# Side-chain changes in a minibinder against NADPH:quinone reductase

The target was NADPH:quinone reductase from Actinomycetes.

Target sequence: MKAVVQRRYGSAVFGDLDVPVPGQGEVLLEVRAAGVDMGVWHLLTGKPYLLRFLGFGFRGPKSPVPGRDVAGVVKEIGPGVTGFAVGDEVFGTCEGSFAEYAVAPVSRLARKPEGISFTEAAAVPISGGTALQGLRGVQAGQRVLVLGAGGGVGSYGVQIAKALGAHVTGVCSTSKVELVRSLGADEVFDYTVADFTGTYDLILDCGGARPLSRLRGATNERGRIVLVGAETGGSITGGFQKSLGSLLLNPFSSKKFVPLMSTERADVFDELRVLIEAGSVKAAVGKVFPLSEALDAVDHVYSRRSVGKTVVTI

Starting binder sequence: DYREELEKELRKIFKKAKEELKKDGLDHSDETVAKFMLLYVRAQNPDINKEAFDIFTEILAKIVE

All structures here were modelled, and every outcome reflects a predicted interface rather than measured binding.

## Trial 1: N45I

N45I was strongly disfavored by the calculation. In the loop after binder helix 2, N45 had hydrogen-bonded to the backbone of target F53 and rested against L54. The variant could not be placed reliably, plausibly because isoleucine's side chain cannot make that bond. The starting sequence remained the working design.

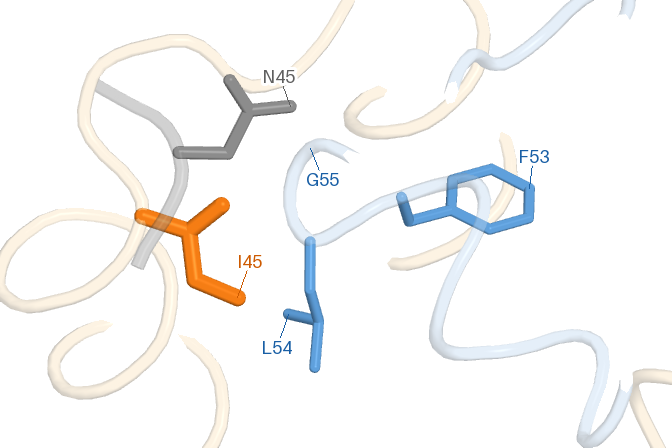
N45I laid onto the earlier pose near target F53, L54 and G55, with the old side chain gray, the new one orange and target residues blue. Only one of the repeated predictions is pictured each time, with dashes for its possible hydrogen bonds; a bond that most other predictions lack is treated as absent in the text.

## Trial 2: L6I+L10M+I48Q+E51Y

The calculation disfavored L6I+L10M+I48Q+E51Y. Binder L6 had lain against target Y49, L50 and F53, L10 had grazed L50, I48 had met F53, and E51 had contacted F58 and formed a salt bridge with R59. The mutations reshaped hydrophobic side chains, made one polar and removed a charge. With no reliable pose, none could be singled out, and all were dropped.

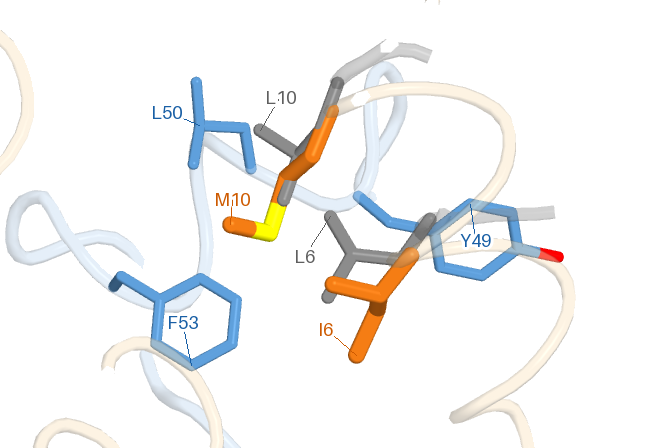
L6I and L10M beside target Y49, L50 and F53.

## Trial 3: E5Q

E5Q, in helix 1, was heavily disfavored and discarded. Binder E5 had leaned on target Y49, whereas the variant's placement was uncertain. Glutamine keeps glutamate's approximate shape, so the lost charge may have mattered, although the contacts did not explain so large an effect.

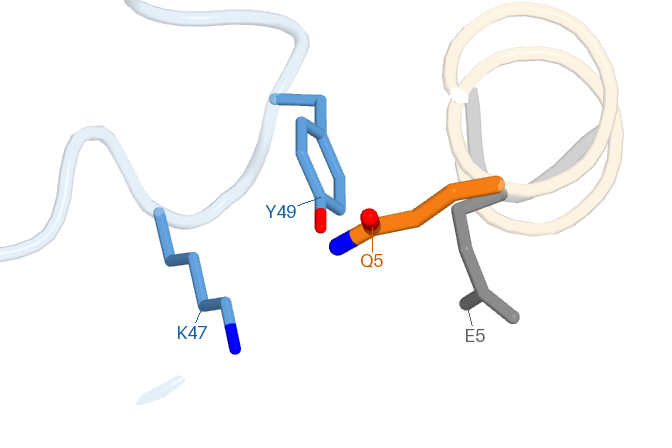
E5Q laid onto the earlier pose near target K47 and Y49.

## Trial 4: A52D

The calculation strongly disfavored A52D. Binder A52, in helix 3, had nestled against target F53 and F58, and the variant gave no dependable pose. Stripping water from a carboxylate beside these aromatic rings was probably costly. Alanine stayed.

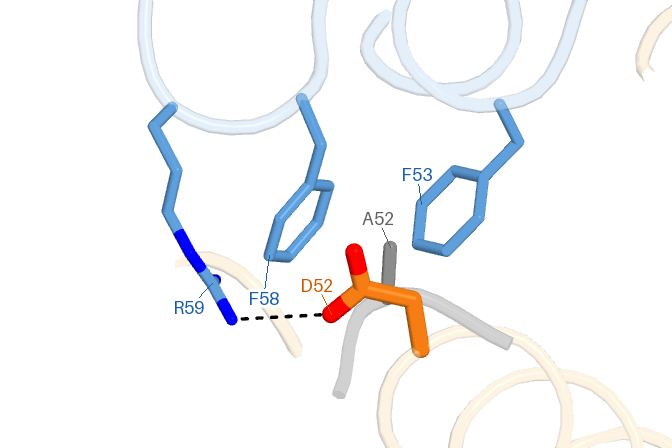
A52D with target F53, F58 and R59.

## Trial 5: E5I+D24E+L26M+E51Q

E5I+D24E+L26M+E51Q was disfavored by a wide margin and set aside. Binder D24 and L26 had touched target L249, and L26 also L248, but no trustworthy pose emerged for the variant. It removed the charge with which binder E51 had paired with target R59, and replaced E5, already found sensitive. Either could have contributed.

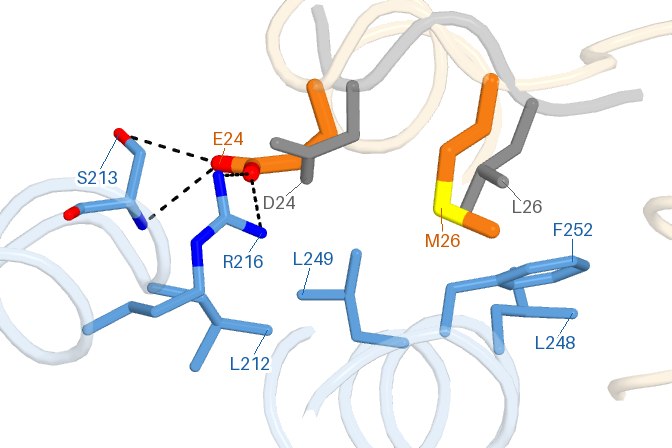
L26M and D24E near target R216, L248, L249 and F252.

## Trial 6: A17T

A17T was favored by the calculation and entered the working design. In helix 1, alanine had only brushed target F240, Q241 and L244. Threonine hydrogen-bonded to Q241 and settled against L244, suggesting that its hydroxyl and methyl groups suited this mixed polar and nonpolar site. Binder E20 also gained contact with target L212 and a hydrogen bond to Q241, although a few hydrophobic contacts elsewhere lapsed.

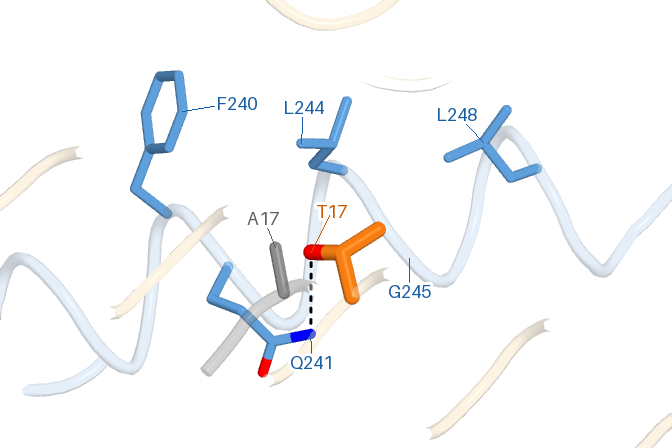
A17T beside target F240, Q241, L244, G245 and L248.

## Trial 7: T32E

The calculation was indifferent to T32E, which was not kept. Binder T32, in helix 2, had skimmed target L248, and glutamate made no lasting contact, consistent with a peripheral position. The hydrogen bond from binder T17 to target Q241 disappeared, while binder E20 gained one to the backbone of target L212.

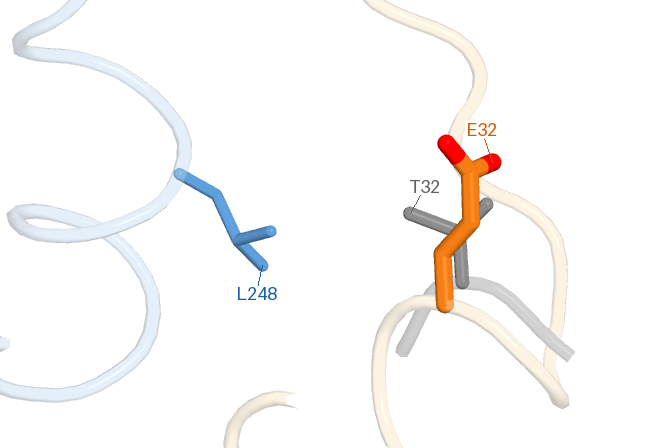
T32E near target L248.

## Trial 8: M37G

M37G was neither favored nor disfavored, so methionine stayed. Binder M37, in helix 2, had pressed against target L244, whereas glycine scarcely reached F240 or L244. Binder F14 now met L244, perhaps compensating for the missing side chain.

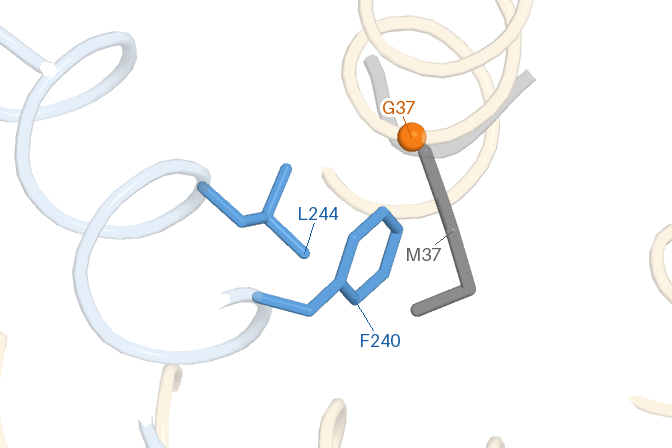
M37G with target F240 and L244.

## Trial 9: K16L

K16L left the calculation essentially unchanged and was not adopted. Both lysine and leucine lay against target Q241 from helix 1, suggesting that the charge mattered little. Binder T17 and E20 lost their hydrogen bonds to Q241 without evident cost.

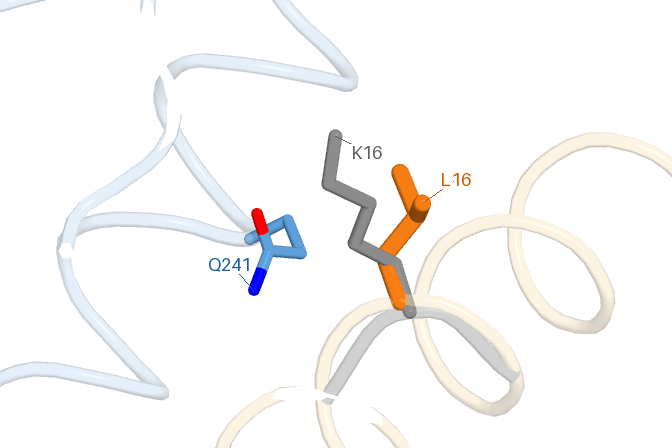
K16L beside target Q241.

## Trial 10: A52H

The calculation disfavored A52H, and alanine was retained. Histidine contacted target F53 and F58, as alanine had. Binder V41 lost contact with target L54, and the hydrogen bonds to Q241 vanished. Those bonds had been dispensable in trial 9, however, so the contacts offered no clear explanation.

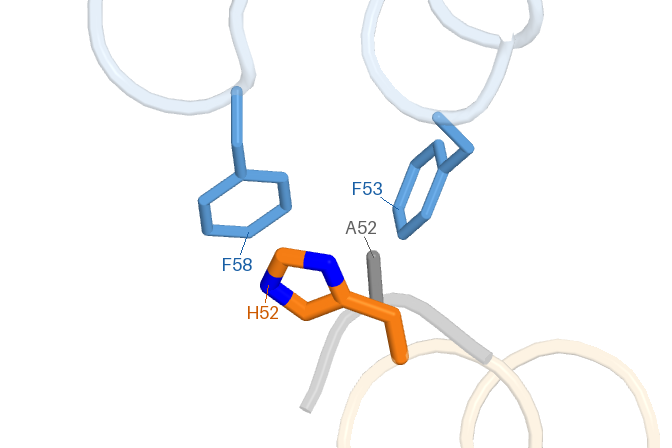
A52H with target F53 and F58.

## Trial 11: Y2L+L21V+D24A+F36V

Y2L+L21V+D24A+F36V was favored, and the whole set joined A17T in the working design. Binder L2 kept tyrosine's contact with target Y49 and added F58. Late in helix 1, V21 reached target G245, L248 and L249, where leucine had met only L248. A24 gave up aspartate's salt bridge to target R216 but hydrogen-bonded to it through the binder backbone. In helix 2, V36 touched target L244 and L247 as well as phenylalanine's partner, L248.

Binder H28 also gained a hydrogen bond to the backbone of target L248, while T17 lost its bond to Q241. Smaller side chains may have let the binder sit closer to this leucine-rich helix, but no single mutation could be credited.

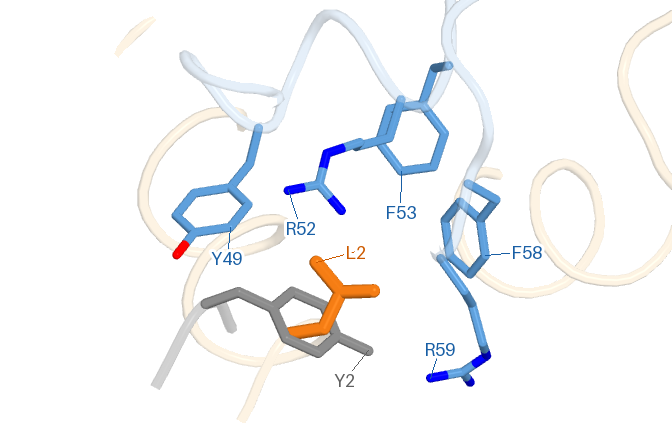
Y2L near target Y49, R52, F53, F58 and R59.

## Trial 12: K8A

K8A made no appreciable difference to the calculation and was not carried forward. Neither side chain at this helix 1 position held a persistent target contact, which probably explained the tolerance.

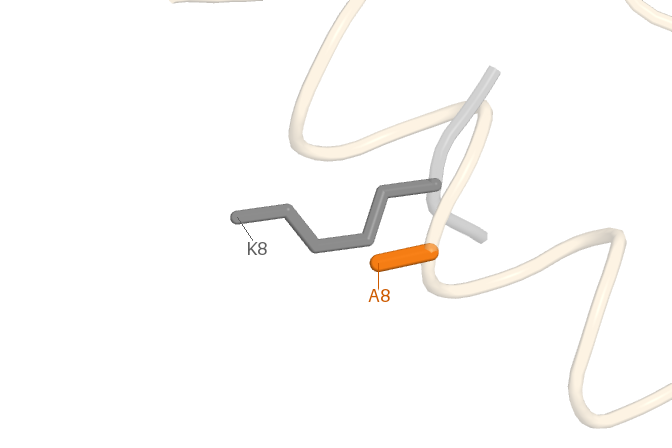
K8A, with no target residue close enough to be drawn.

## Trial 13: L26V

The calculation favored L26V, and it was added to the working design. From the loop after helix 1, valine contacted target L249 and F252, just as leucine had. Elsewhere, binder L2 gained target F53, L6 gained L50 and E20 gained K242, while binder N45 and I48 lost their packing with F53. The shorter side chain may have eased the overall fit, although its own contacts did not explain the improvement.

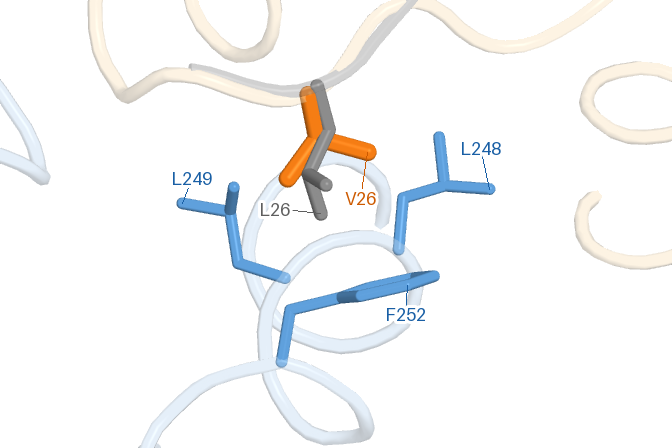
L26V beside target L248, L249 and F252.

## Trial 14: E9W+K16L+M37W+Y40F

E9W+K16L+M37W+Y40F was strongly disfavored by the calculation and discarded. Binder W9 reached target I236 and T237 but lost glutamate's hydrogen bonds to the backbone of Y49 and L50. F40 made broader hydrophobic contact but lacked tyrosine's bond to target S243. W37 exchanged target F240 for L50, and L16 still touched Q241. Binder E20 lost its hydrogen bond to target Q241 and its salt bridge to K242. Added hydrophobic bulk apparently could not replace these polar interactions, though the mutations' separate effects were unresolved.

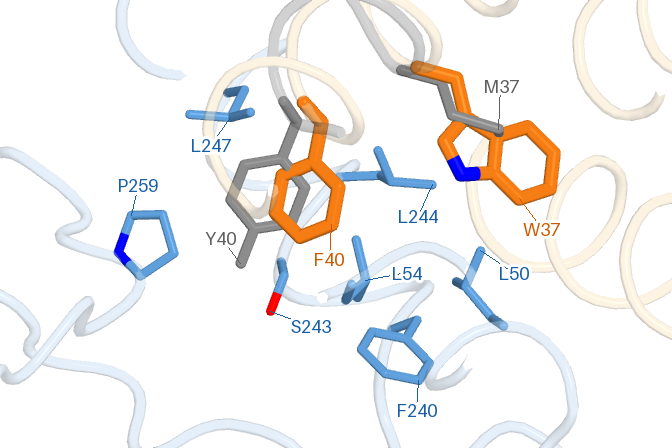
Y40F and M37W near target L50, L54, F240, S243, L244 and L247.

## Trial 15: A52H

On the updated working design, A52H was neither favored nor disfavored, and it was not kept. Histidine again contacted target F53 and F58. Binder Q44 gained target L54, while E51 and I55 lost F58, and E51 lost its salt bridge to R59. Together with trial 10, this suggested that histidine offered no advantage and that its cost depended on the surrounding sequence.

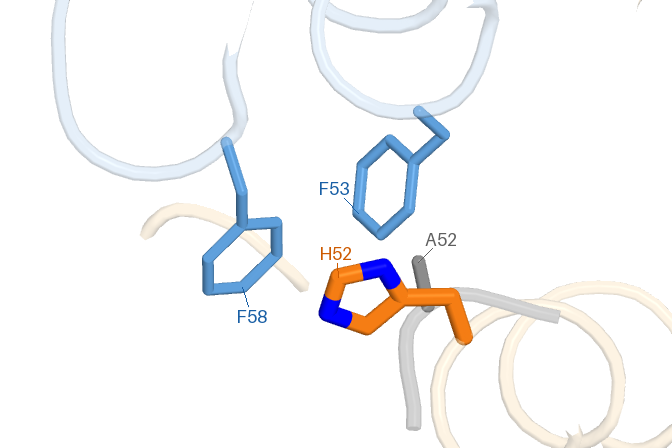
A52H beside target F53 and F58.

## What the predictions favored

The best design came from trial 13 and carried Y2L+A17T+L21V+D24A+L26V+F36V. The calculation strongly favored it over the start, and its interface was predicted with confidence.

Final binder sequence: DLREELEKELRKIFKKTKEEVKKAGVDHSDETVAKVMLLYVRAQNPDINKEAFDIFTEILAKIVE

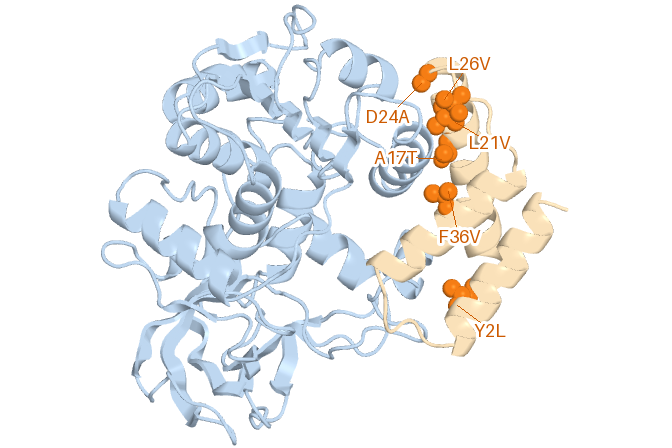
The final complex, with the target pale blue, the binder pale orange and side chains that differ from the start as orange spheres.

The predictions favored covering two largely hydrophobic target patches. Around target Y49, L50, F53, L54 and F58, the binder presented nonpolar L2, L6, V41, A52, I55 and F56. Along the target stretch from F240 to F252, it used I13 and compact side chains: threonine at 17, alanine at 24 and valine at 21, 26 and 36. Of these, only A17T and L26V were favored individually. Binder positions 8, 16, 32 and 37 tolerated the single substitutions tried.

Polar groups complemented this packing. Binder E9, H28 and N45 hydrogen-bonded to the target backbone, Y40 bonded to target S243, and E20 and E51 paired with target K242 and R59, respectively, although the last pairing could be lost without clear cost. The predictions favored keeping binder E5, N45 and a small, uncharged residue at 52, and avoiding combinations that traded hydrogen bonds for hydrophobic bulk.